Antibody edits at an aromatic patch on a Saccharibacter floricola nuclease

A phenylalanine sits among tyrosines and a tryptophan on a helix of the target, a nuclease from Saccharibacter floricola (possibly just one domain of it). The binder is an antibody Fv that covers this helix and the proline-rich loop after it. All structures and binding effects described here are computed, not measured.

Target sequence: MQNKPHPLTIIARKYNITMTPHELETILTEIGLSNSALARHVNRSEGNVRQWRKGVSKIPDDVAEWLREYHYFFQKNPPPQRKG

Starting Fv: VH: EVKLVESGGGLVAPGGSLKLSCAASGFTVRLYAMSWVRQTPEKRLEWVAYIMPLEDRAYYPDTVKGRFTISRDNAKNTLYLQMSSLKSEDTAIYYCIRRGRSSAYWGQGTTLTVSS VL: DVLMTQTPLSLPVSLGDQASISCRSSQTLLDKNGYNELEWYLQKPGQSPKLLIYRGSNRASGVPDRFSGSGSGTDFTLKISRVEAEDLGVYYCFQNLKQPPTFGGGTKLEIK

In silico complex, binder last:
């Protein structure tokens, strides 16, 4: 048994891996998107989003890819924090 | 297939203005980080603007801040760079780019020459 | 601004050689999550730049495995194990951790 992640395990995190409900929840919480806002942006129903979050239905690959891209740029460019 | 086609470059006198366009196909411009990068005659690459997905937050280096504005028209699926108070050092090829964490899609560029 | 310094400025090679290009940043490019936000681009003559390597060491889709990126923090290296004619052009490193994103000055890979 390896003590470190195998290089193929790291590679298996490629963009085509099915997004889990946990990853979805983490992204939505961090960026602050509501179910209704996400649904509007990706042209889906709010019911679809609830099913994805519960793990009832698969998160579509195009939605997963887009969320990962947006999350990446959100982390690089967080909204300004204002004290004044 | 992701495709970006820049247009609107040309010859402009110092102090002048020009608006570049980037027609996008194969994706929805509003959903992705988009940017402009220029390449000077000396072959240096310089990031000059980018705009966040979904929102109008935009970022500029100090060299162009206040003179350049990145924007998009979601109905036309088109990215713009409005440039004013142009200087000779703005002479460059301007590339439109869709940014990704593991990809980057570049157009073929449009040339701006600022000369008296 | 983060200064990106590439060496050498010009790298003459024979086809089939190994090539090594260095990029040094004036600030660490290691983010909070342990990723180096360093990219490598190749601009072939008459073309726009194309992404080769992202996050220091990951090959972009379609990039041959003779290209490899390494390094961490402030010192990064792009290696080409066996230079082919299609690899000739100018290589740029690029940081996307600190505002504004900045490019290195380029390294021209050319035939001796």
């Amino acid at each position: 048994m390896q003590n470190k992640p195998h290089p193929l395990t790291i590679i298996a995190r490629k963009y085509n891996i099915t997004m889990t409900p946990h990853e979805l929840e983490t992204i939505l919480t961090e960026i602050g998107l509501s179910n209704s806002a996400l649904a509007r942006h990706v042209n889906r129903s709010e019911g679809n989003v609830r099913q994805w979050r519960k793990g009832v239905s698969k998160i579509p690959d195009d939605v997963a890819e887009w969320l990962r891209e947006y999350h990446y740029f959100f982390q690089k460019n967080p909204p300004p924090q204002r004290k004044g | 297939e992701v495709k970006l086609v820049e247009s609107g470059g040309g010859l402009v006198a110092p102090g002048g203005s020009l608006k570049l366009s980037c027609a996008a196909s194969g994706f929805t411009v509003r959903l992705y980080a988009m940017s402009w990068v220029r390449q000077t005659p000396e072959k240096r690459l310089e990031w000059v603007a980018y705009i966040m997905p979904l929102e109008d937050r935009a970022y500029y280096p100090d060299t162009v801040k206040g003179r350049f504005t990145i924007s998009r028209d979601n109905a036309k699926n088109t990215l713009y760079l409005q440039m004013s108070s142009l200087k000779s050092e703005d002479t460059a090829i301007y590339y439109c780019i869709r940014r990704g964490r593991s990809s980057a899609y570049w157009g073929q560029g449009t040339t701006l020459t600022v000369s008296s | 601004d983060v200064l990106m310094t590439q060496t050498p400025l010009s790298l003459p090679v024979s086809l089939g050689d190994q090539a090594s290009i260095s990029c040094r940043s004036s600030q660490t490019l290691l983010d909070k999550n342990g990723y180096n936000e360093l990219e490598w681009y190749l601009q072939k003559p008459g073309q726009s730049p194309k992404l080769l390597i992202y996050r220091g060491s990951n090959r972009a889709s379609g990039v041959p495995d003779r290209f490899s990126g390494s390094g961490s923090g402030t010192d990064f290296t792009l290696k080409i194990s066996r230079v082919e004619a299609e690899d000739l052009g100018v290589y740029y490193c690029f940081q996307n951790l600190k505002q504004p994103p900045t490019f290195g000055g380029g390294t021209k890979l050319e035939i001796k």

Binder residues are marked HC (heavy chain) or LC (light chain), and unmarked residues, such as that phenylalanine, F73, are the target's. Numbering runs sequentially along each chain and follows no antibody scheme. Each variant is built on and compared with the reference, the best design so far, which is initially the starting Fv.

1. The variant is HC R57E, in CDR-H2. The arginine hydrogen-bonds to the backbone of N77 and P78 and lies against P79. Here the edit lowers predicted binding, and the reference stands. The glutamate touches only P80. A carboxylate cannot donate hydrogen bonds to backbone carbonyls, which probably costs the binder its hold on this loop.

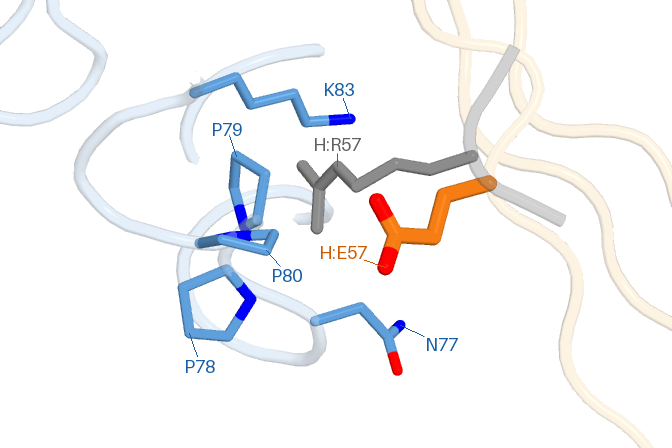
HC R57E near target N77, P78, P79 and P80, with the old side chain in gray, the new one in orange and target residues in blue. Here and below, any dashes link polar atoms that lie close in one sampled model; a bond that most other predictions lack is treated as absent in the text.

2. HC A33L + HC P53M changes a CDR-H1 alanine touching F73 and a CDR-H2 proline touching Y70. For this pair, the model expects binding to rise, and the variant becomes the reference. The leucine still meets F73, while the methionine spans both Y70 and F73. Larger nonpolar side chains plausibly bury these rings better, though neither edit can be credited alone. The predicted gain comes despite HC R57 losing its bond to P78.

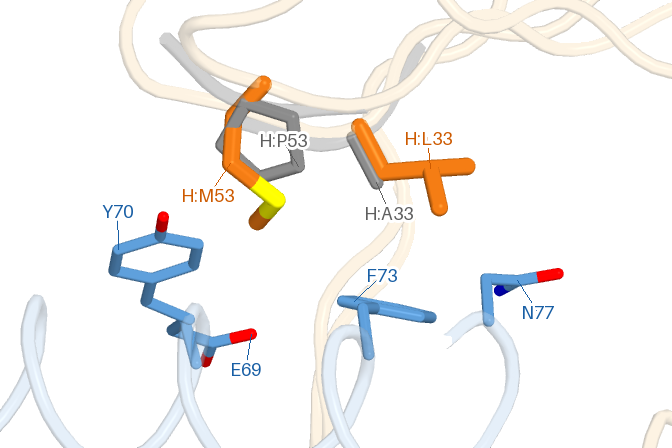
HC A33L + HC P53M with target E69, Y70, F73 and N77.

3. LC K98P replaces a CDR-L3 lysine that has no lasting contact with the target. The edit likely makes the binder neither tighter nor looser than the reference, and it is not kept. The proline also stays clear of the target, which may explain the indifference.

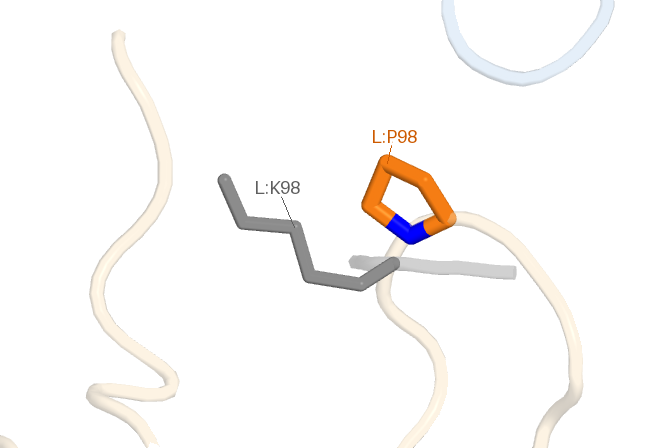
LC K98P, with no target residue near enough to draw.

4. HC L33F puts a ring in place of the leucine resting against F73. Here the edit keeps predicted binding steady, so the leucine stays. The phenylalanine meets F73 and finds no new partner, suggesting that aliphatic and aromatic side chains serve about equally well here.

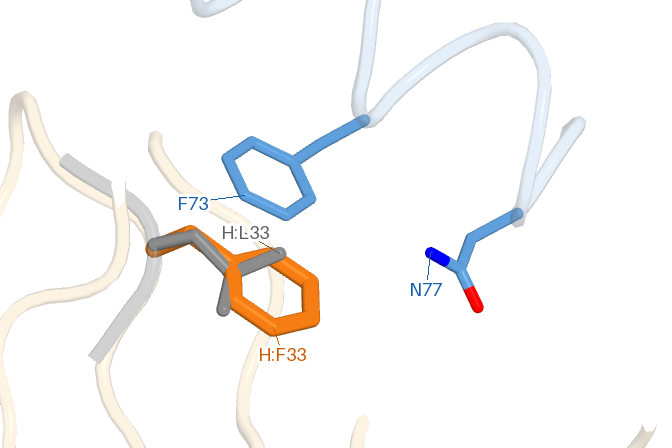
HC L33F with target F73 and N77.

5. HC G100M + LC E37Y alters a CDR-H3 glycine that grazes E69 and F73, and a CDR-L1 glutamate that touches and hydrogen-bonds to Y72. The model expects binding to fall sharply, and both edits are dropped. The methionine leans on E69, and the tyrosine lies against Y72 and K76 without the hydrogen bond. HC Y32 leaves W66 and HC R99 leaves F73, although HC R101 gains a salt bridge with E69. The added bulk may disturb the fit, but either edit could be responsible.

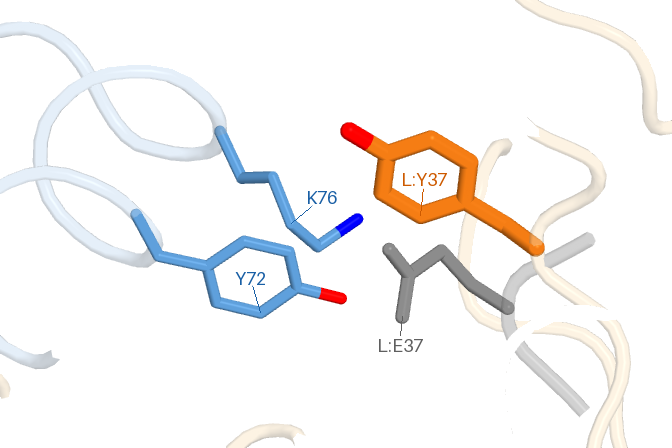
LC E37Y with target Y72 and K76.

6. HC L31I + HC M53F changes a leucine that touches W66 and bonds to it through its own backbone, and the methionine across Y70 and F73. The pair likely makes a looser binder than the reference and is set aside. The isoleucine preserves both interactions, and the phenylalanine adds W66 and E69 to the methionine's partners. The contacts do not explain the result, a reminder that touching more need not mean fitting better.

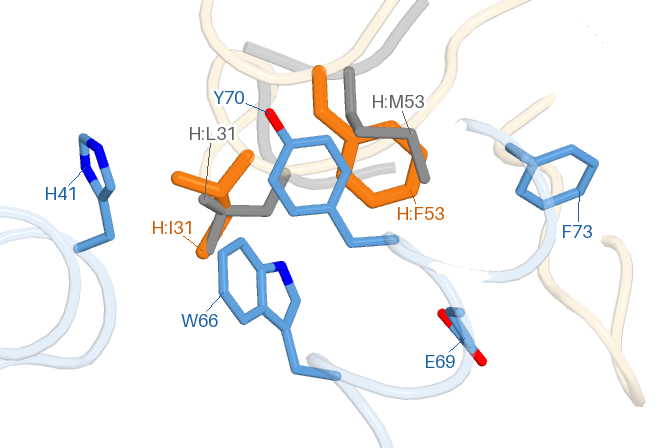
HC L31I + HC M53F with target H41, W66, E69, Y70 and F73.

7. HC L54M + LC L97G swaps a CDR-H2 leucine nestled against H41, W66 and Y70, and a CDR-L3 leucine that brushes K76. Here the pair leaves predicted binding about level, and the reference is unchanged. The methionine reaches the same partners, and the glycine remains marginal to K76. Small gains and losses appear elsewhere, including the loss of the HC Y32 contact with W66. A flexible nonpolar side chain seems an adequate substitute at HC 54.

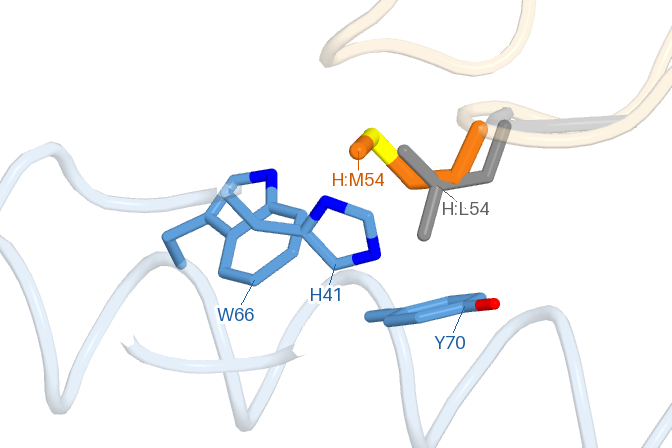
HC L54M with target H41, W66 and Y70.

8. LC Q99R replaces a CDR-L3 glutamine that hydrogen-bonds to N77. For this edit, the model expects binding to rise, and the variant is the new reference. The arginine bonds to N77 too, so the contacts alone do not account for the gain. A longer, positively charged donor may suit the carbonyl oxygens exposed where the target's helix ends.

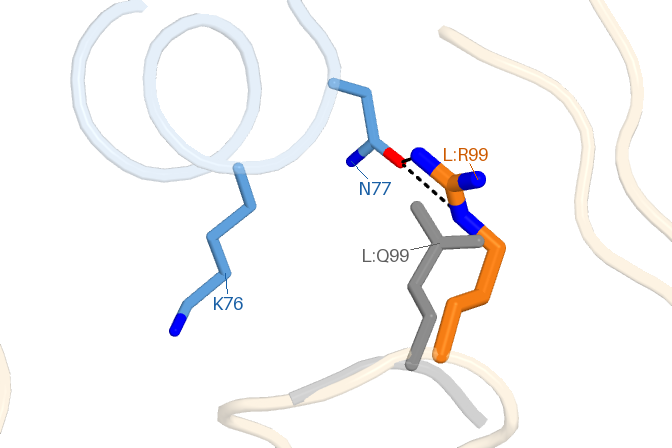
LC Q99R with target K76 and N77.

9. HC L54F + LC R99Y puts rings in place of the leucine against H41, W66 and Y70 and the arginine bonded to N77. The pair likely makes a much looser binder than the reference and is discarded. The phenylalanine keeps H41 and W66 but loses Y70, and the tyrosine only skims N77. HC R30 also loses its bond to H41. New contacts from HC Y59 and HC R101 apparently cannot compensate, and the effects of the two edits cannot be separated.

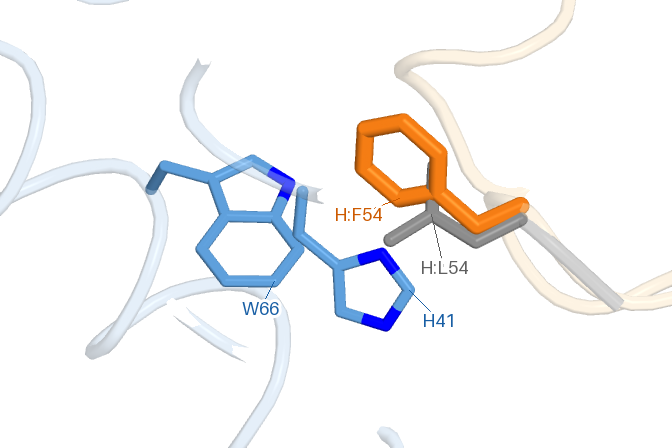
HC L54F with target H41 and W66, the old binder overlaid on the new pose.

10. HC R101I changes a CDR-H3 arginine that forms a salt bridge with E65, lies along Y72 and the like-charged R68, and bonds to E69 through its own backbone. Here the edit raises predicted binding and is carried into the reference. The isoleucine keeps the backbone bond and settles against R68, E69 and Y72. Relief of charge repulsion and compact nonpolar packing probably outweigh the lost salt bridge. Elsewhere, HC M52 reaches Y70 and LC R99 gains a bond to the K76 backbone, while HC R30 lets go of H41 and LC E37 loses its salt bridge with K76.

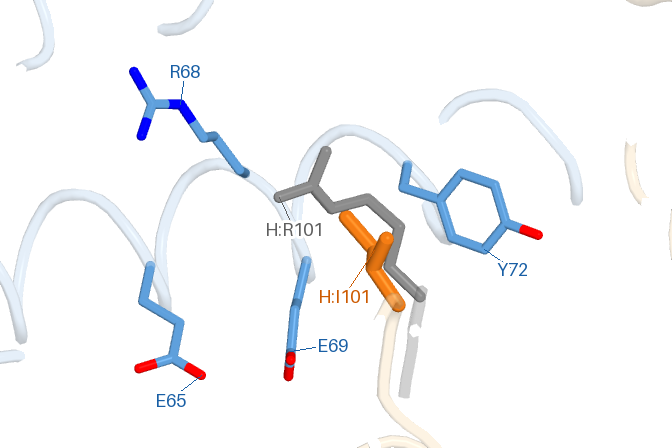
HC R101I with target E65, R68, E69 and Y72.

11. HC R99Y + HC G100K edits adjacent CDR-H3 residues, an arginine resting on F73 and the glycine close to E69 and F73. The model expects binding to fall, and the reference holds. The tyrosine finds no stable partner, while the lysine touches E69 and forms a salt bridge with E65. HC R30 regains H41, but HC Y32 leaves W66. As in variant 5, a long side chain at HC 100 coincides with HC 99 parting from F73, which may matter more than the new charge pair.

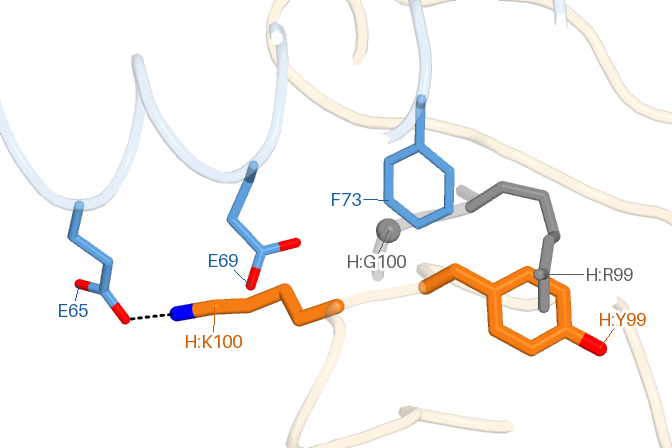
HC R99Y + HC G100K with target E65, E69 and F73.

12. LC R99L removes the arginine that now bonds to both N77 and the K76 backbone. The edit likely makes a looser binder than the reference and is not adopted. Leucine has no side-chain donor and scarcely reaches N77. With just one residue changed, this is good evidence that the position favors hydrogen bonding.

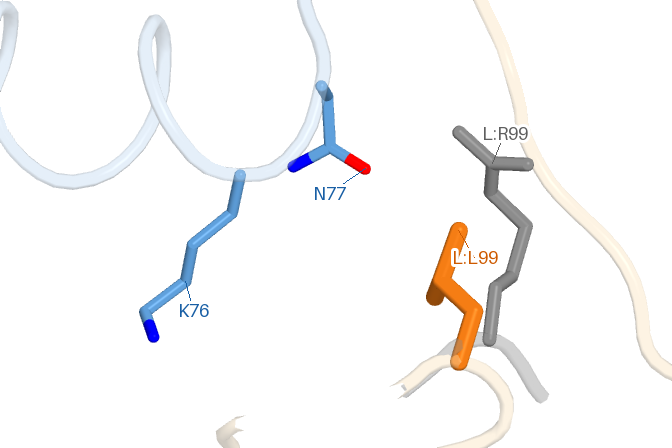
LC R99L with target K76 and N77.

13. HC S102T + LC Y35D changes a CDR-H3 serine and a CDR-L1 tyrosine, neither in regular contact with the target. Here the pair keeps predicted binding steady and is not retained. The threonine brushes E65, and the aspartate forms a salt bridge with K14. A charge pair at the rim may gain little because water solvates both partners well.

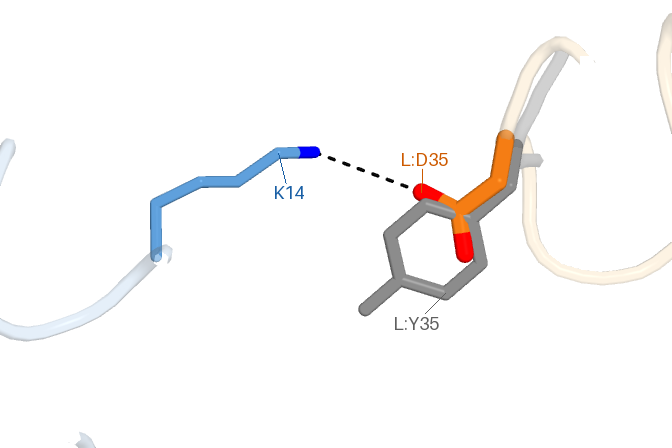
LC Y35D with target K14.

14. HC Y32F + HC L54Q alters a CDR-H1 tyrosine lying against W66 and the leucine that meets H41, W66 and Y70. The model expects binding to fall steeply, so the reference stays. The phenylalanine leaves W66 and merely grazes E69. The glutamine touches H41 and W66 and hydrogen-bonds to the side chain and backbone of H41, but loses Y70, to which HC E55 now bonds. Either edit may contribute, though new polar bonds seem a poor trade for packing among these rings.

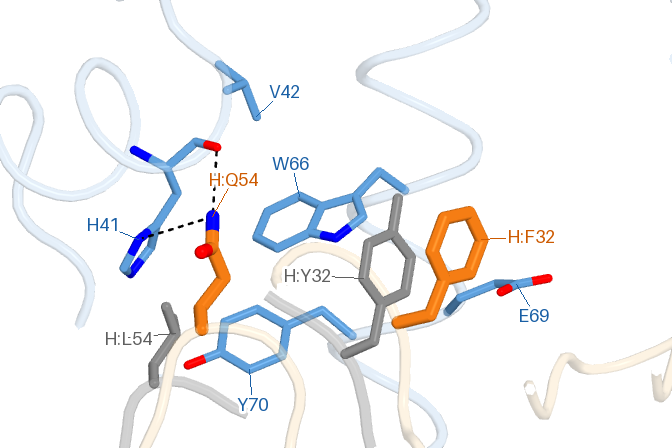
HC Y32F + HC L54Q with target H41, V42, W66, E69 and Y70.

15. HC A104S adds a hydroxyl to a CDR-H3 alanine that makes no consistent target contact. The binder is likely neither tighter nor looser than the reference, and the alanine remains. The serine is equally uninvolved, presumably too far away to matter.

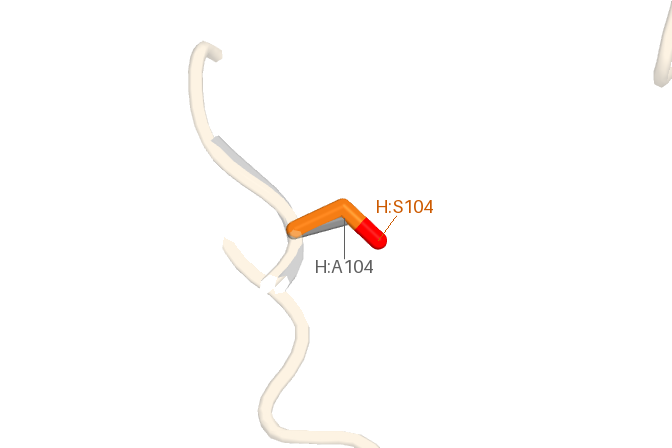
HC A104S, with the old binder overlaid on the new pose and no target residue near enough to draw.

16. LC R99K exchanges the arginine bonded to N77 and the K76 backbone for another basic residue. Here the edit leaves predicted binding about the same, and the arginine stays. Lysine makes the same bonds, suggesting that a long cationic donor matters more than the guanidinium group itself.

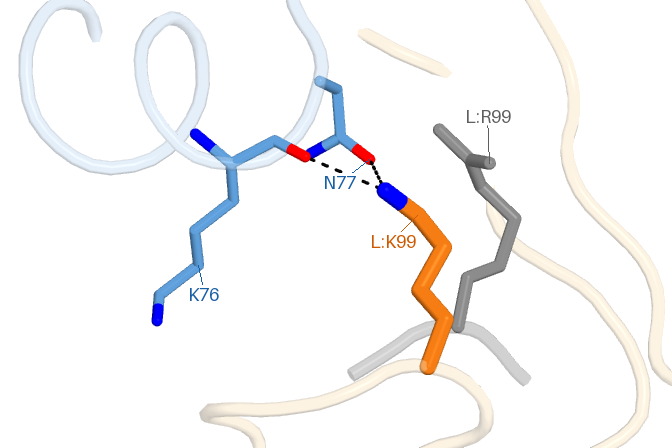
LC R99K with target K76 and N77.

17. HC R57Q + LC L97Q replaces the arginine that bonds to the N77 backbone and touches P79, and the leucine at the edge of K76. The model expects binding to hold, and the reference is unchanged. HC Q57 gives up P79 but keeps the backbone bond, and LC Q97 remains peripheral. Set beside the glutamate of variant 1, this suggests that HC 57 needs a donor, though not necessarily a positive charge.

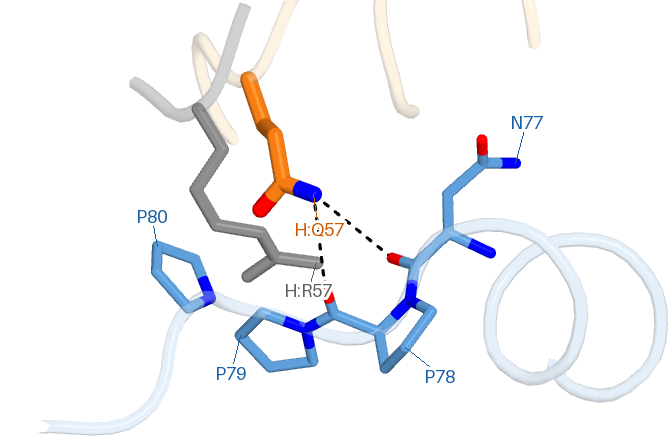
HC R57Q with target N77, P78, P79 and P80.

The best design overall is variant 10, carrying HC A33L + HC P53M + HC R101I + LC Q99R. It is predicted to bind far better than the starting Fv, and its interface is modelled with confidence.

Final Fv: VH: EVKLVESGGGLVAPGGSLKLSCAASGFTVRLYLMSWVRQTPEKRLEWVAYIMMLEDRAYYPDTVKGRFTISRDNAKNTLYLQMSSLKSEDTAIYYCIRRGISSAYWGQGTTLTVSS VL: DVLMTQTPLSLPVSLGDQASISCRSSQTLLDKNGYNELEWYLQKPGQSPKLLIYRGSNRASGVPDRFSGSGSGTDFTLKISRVEAEDLGVYYCFQNLKRPPTFGGGTKLEIK

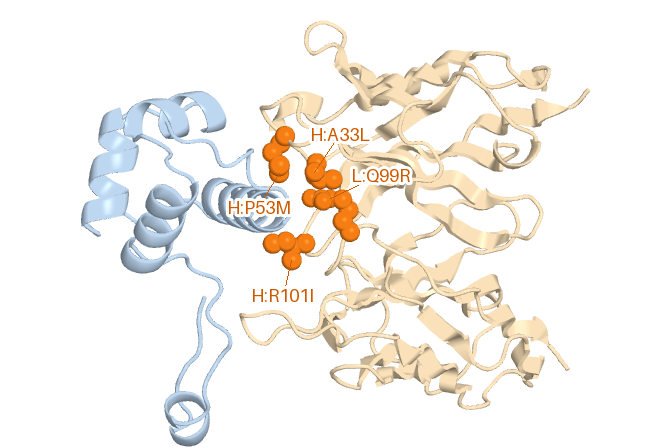
The final complex, with the target in pale blue, the binder in pale orange and side chains that differ from the start as orange spheres.

The predictions favor nonpolar cover over the target's W66, Y70 and F73. HC L31, HC Y32 and HC L54 meet W66, while HC L33, HC M52, HC M53 and HC R99 gather around F73. Leucine or phenylalanine serves at HC 33, and leucine or methionine at HC 54, where both keep contact with Y70. Beside R68 and Y72, isoleucine is preferred to arginine at HC 101.

Toward the end of the helix, the predictions favor hydrogen-bond donors: arginine or lysine at LC 99 for K76 and N77, and arginine or glutamine at HC 57 for the N77 backbone. HC Y50 and LC E37 add bonds to N77 and Y72. An acid at HC 57 and leucine at LC 99 are disfavored. So, less certainly because they appear only in paired edits, are phenylalanine at HC 53, phenylalanine or glutamine at HC 54, and long side chains at HC 100. Edits at the rim or away from the target bring little predicted benefit, even when they add a salt bridge.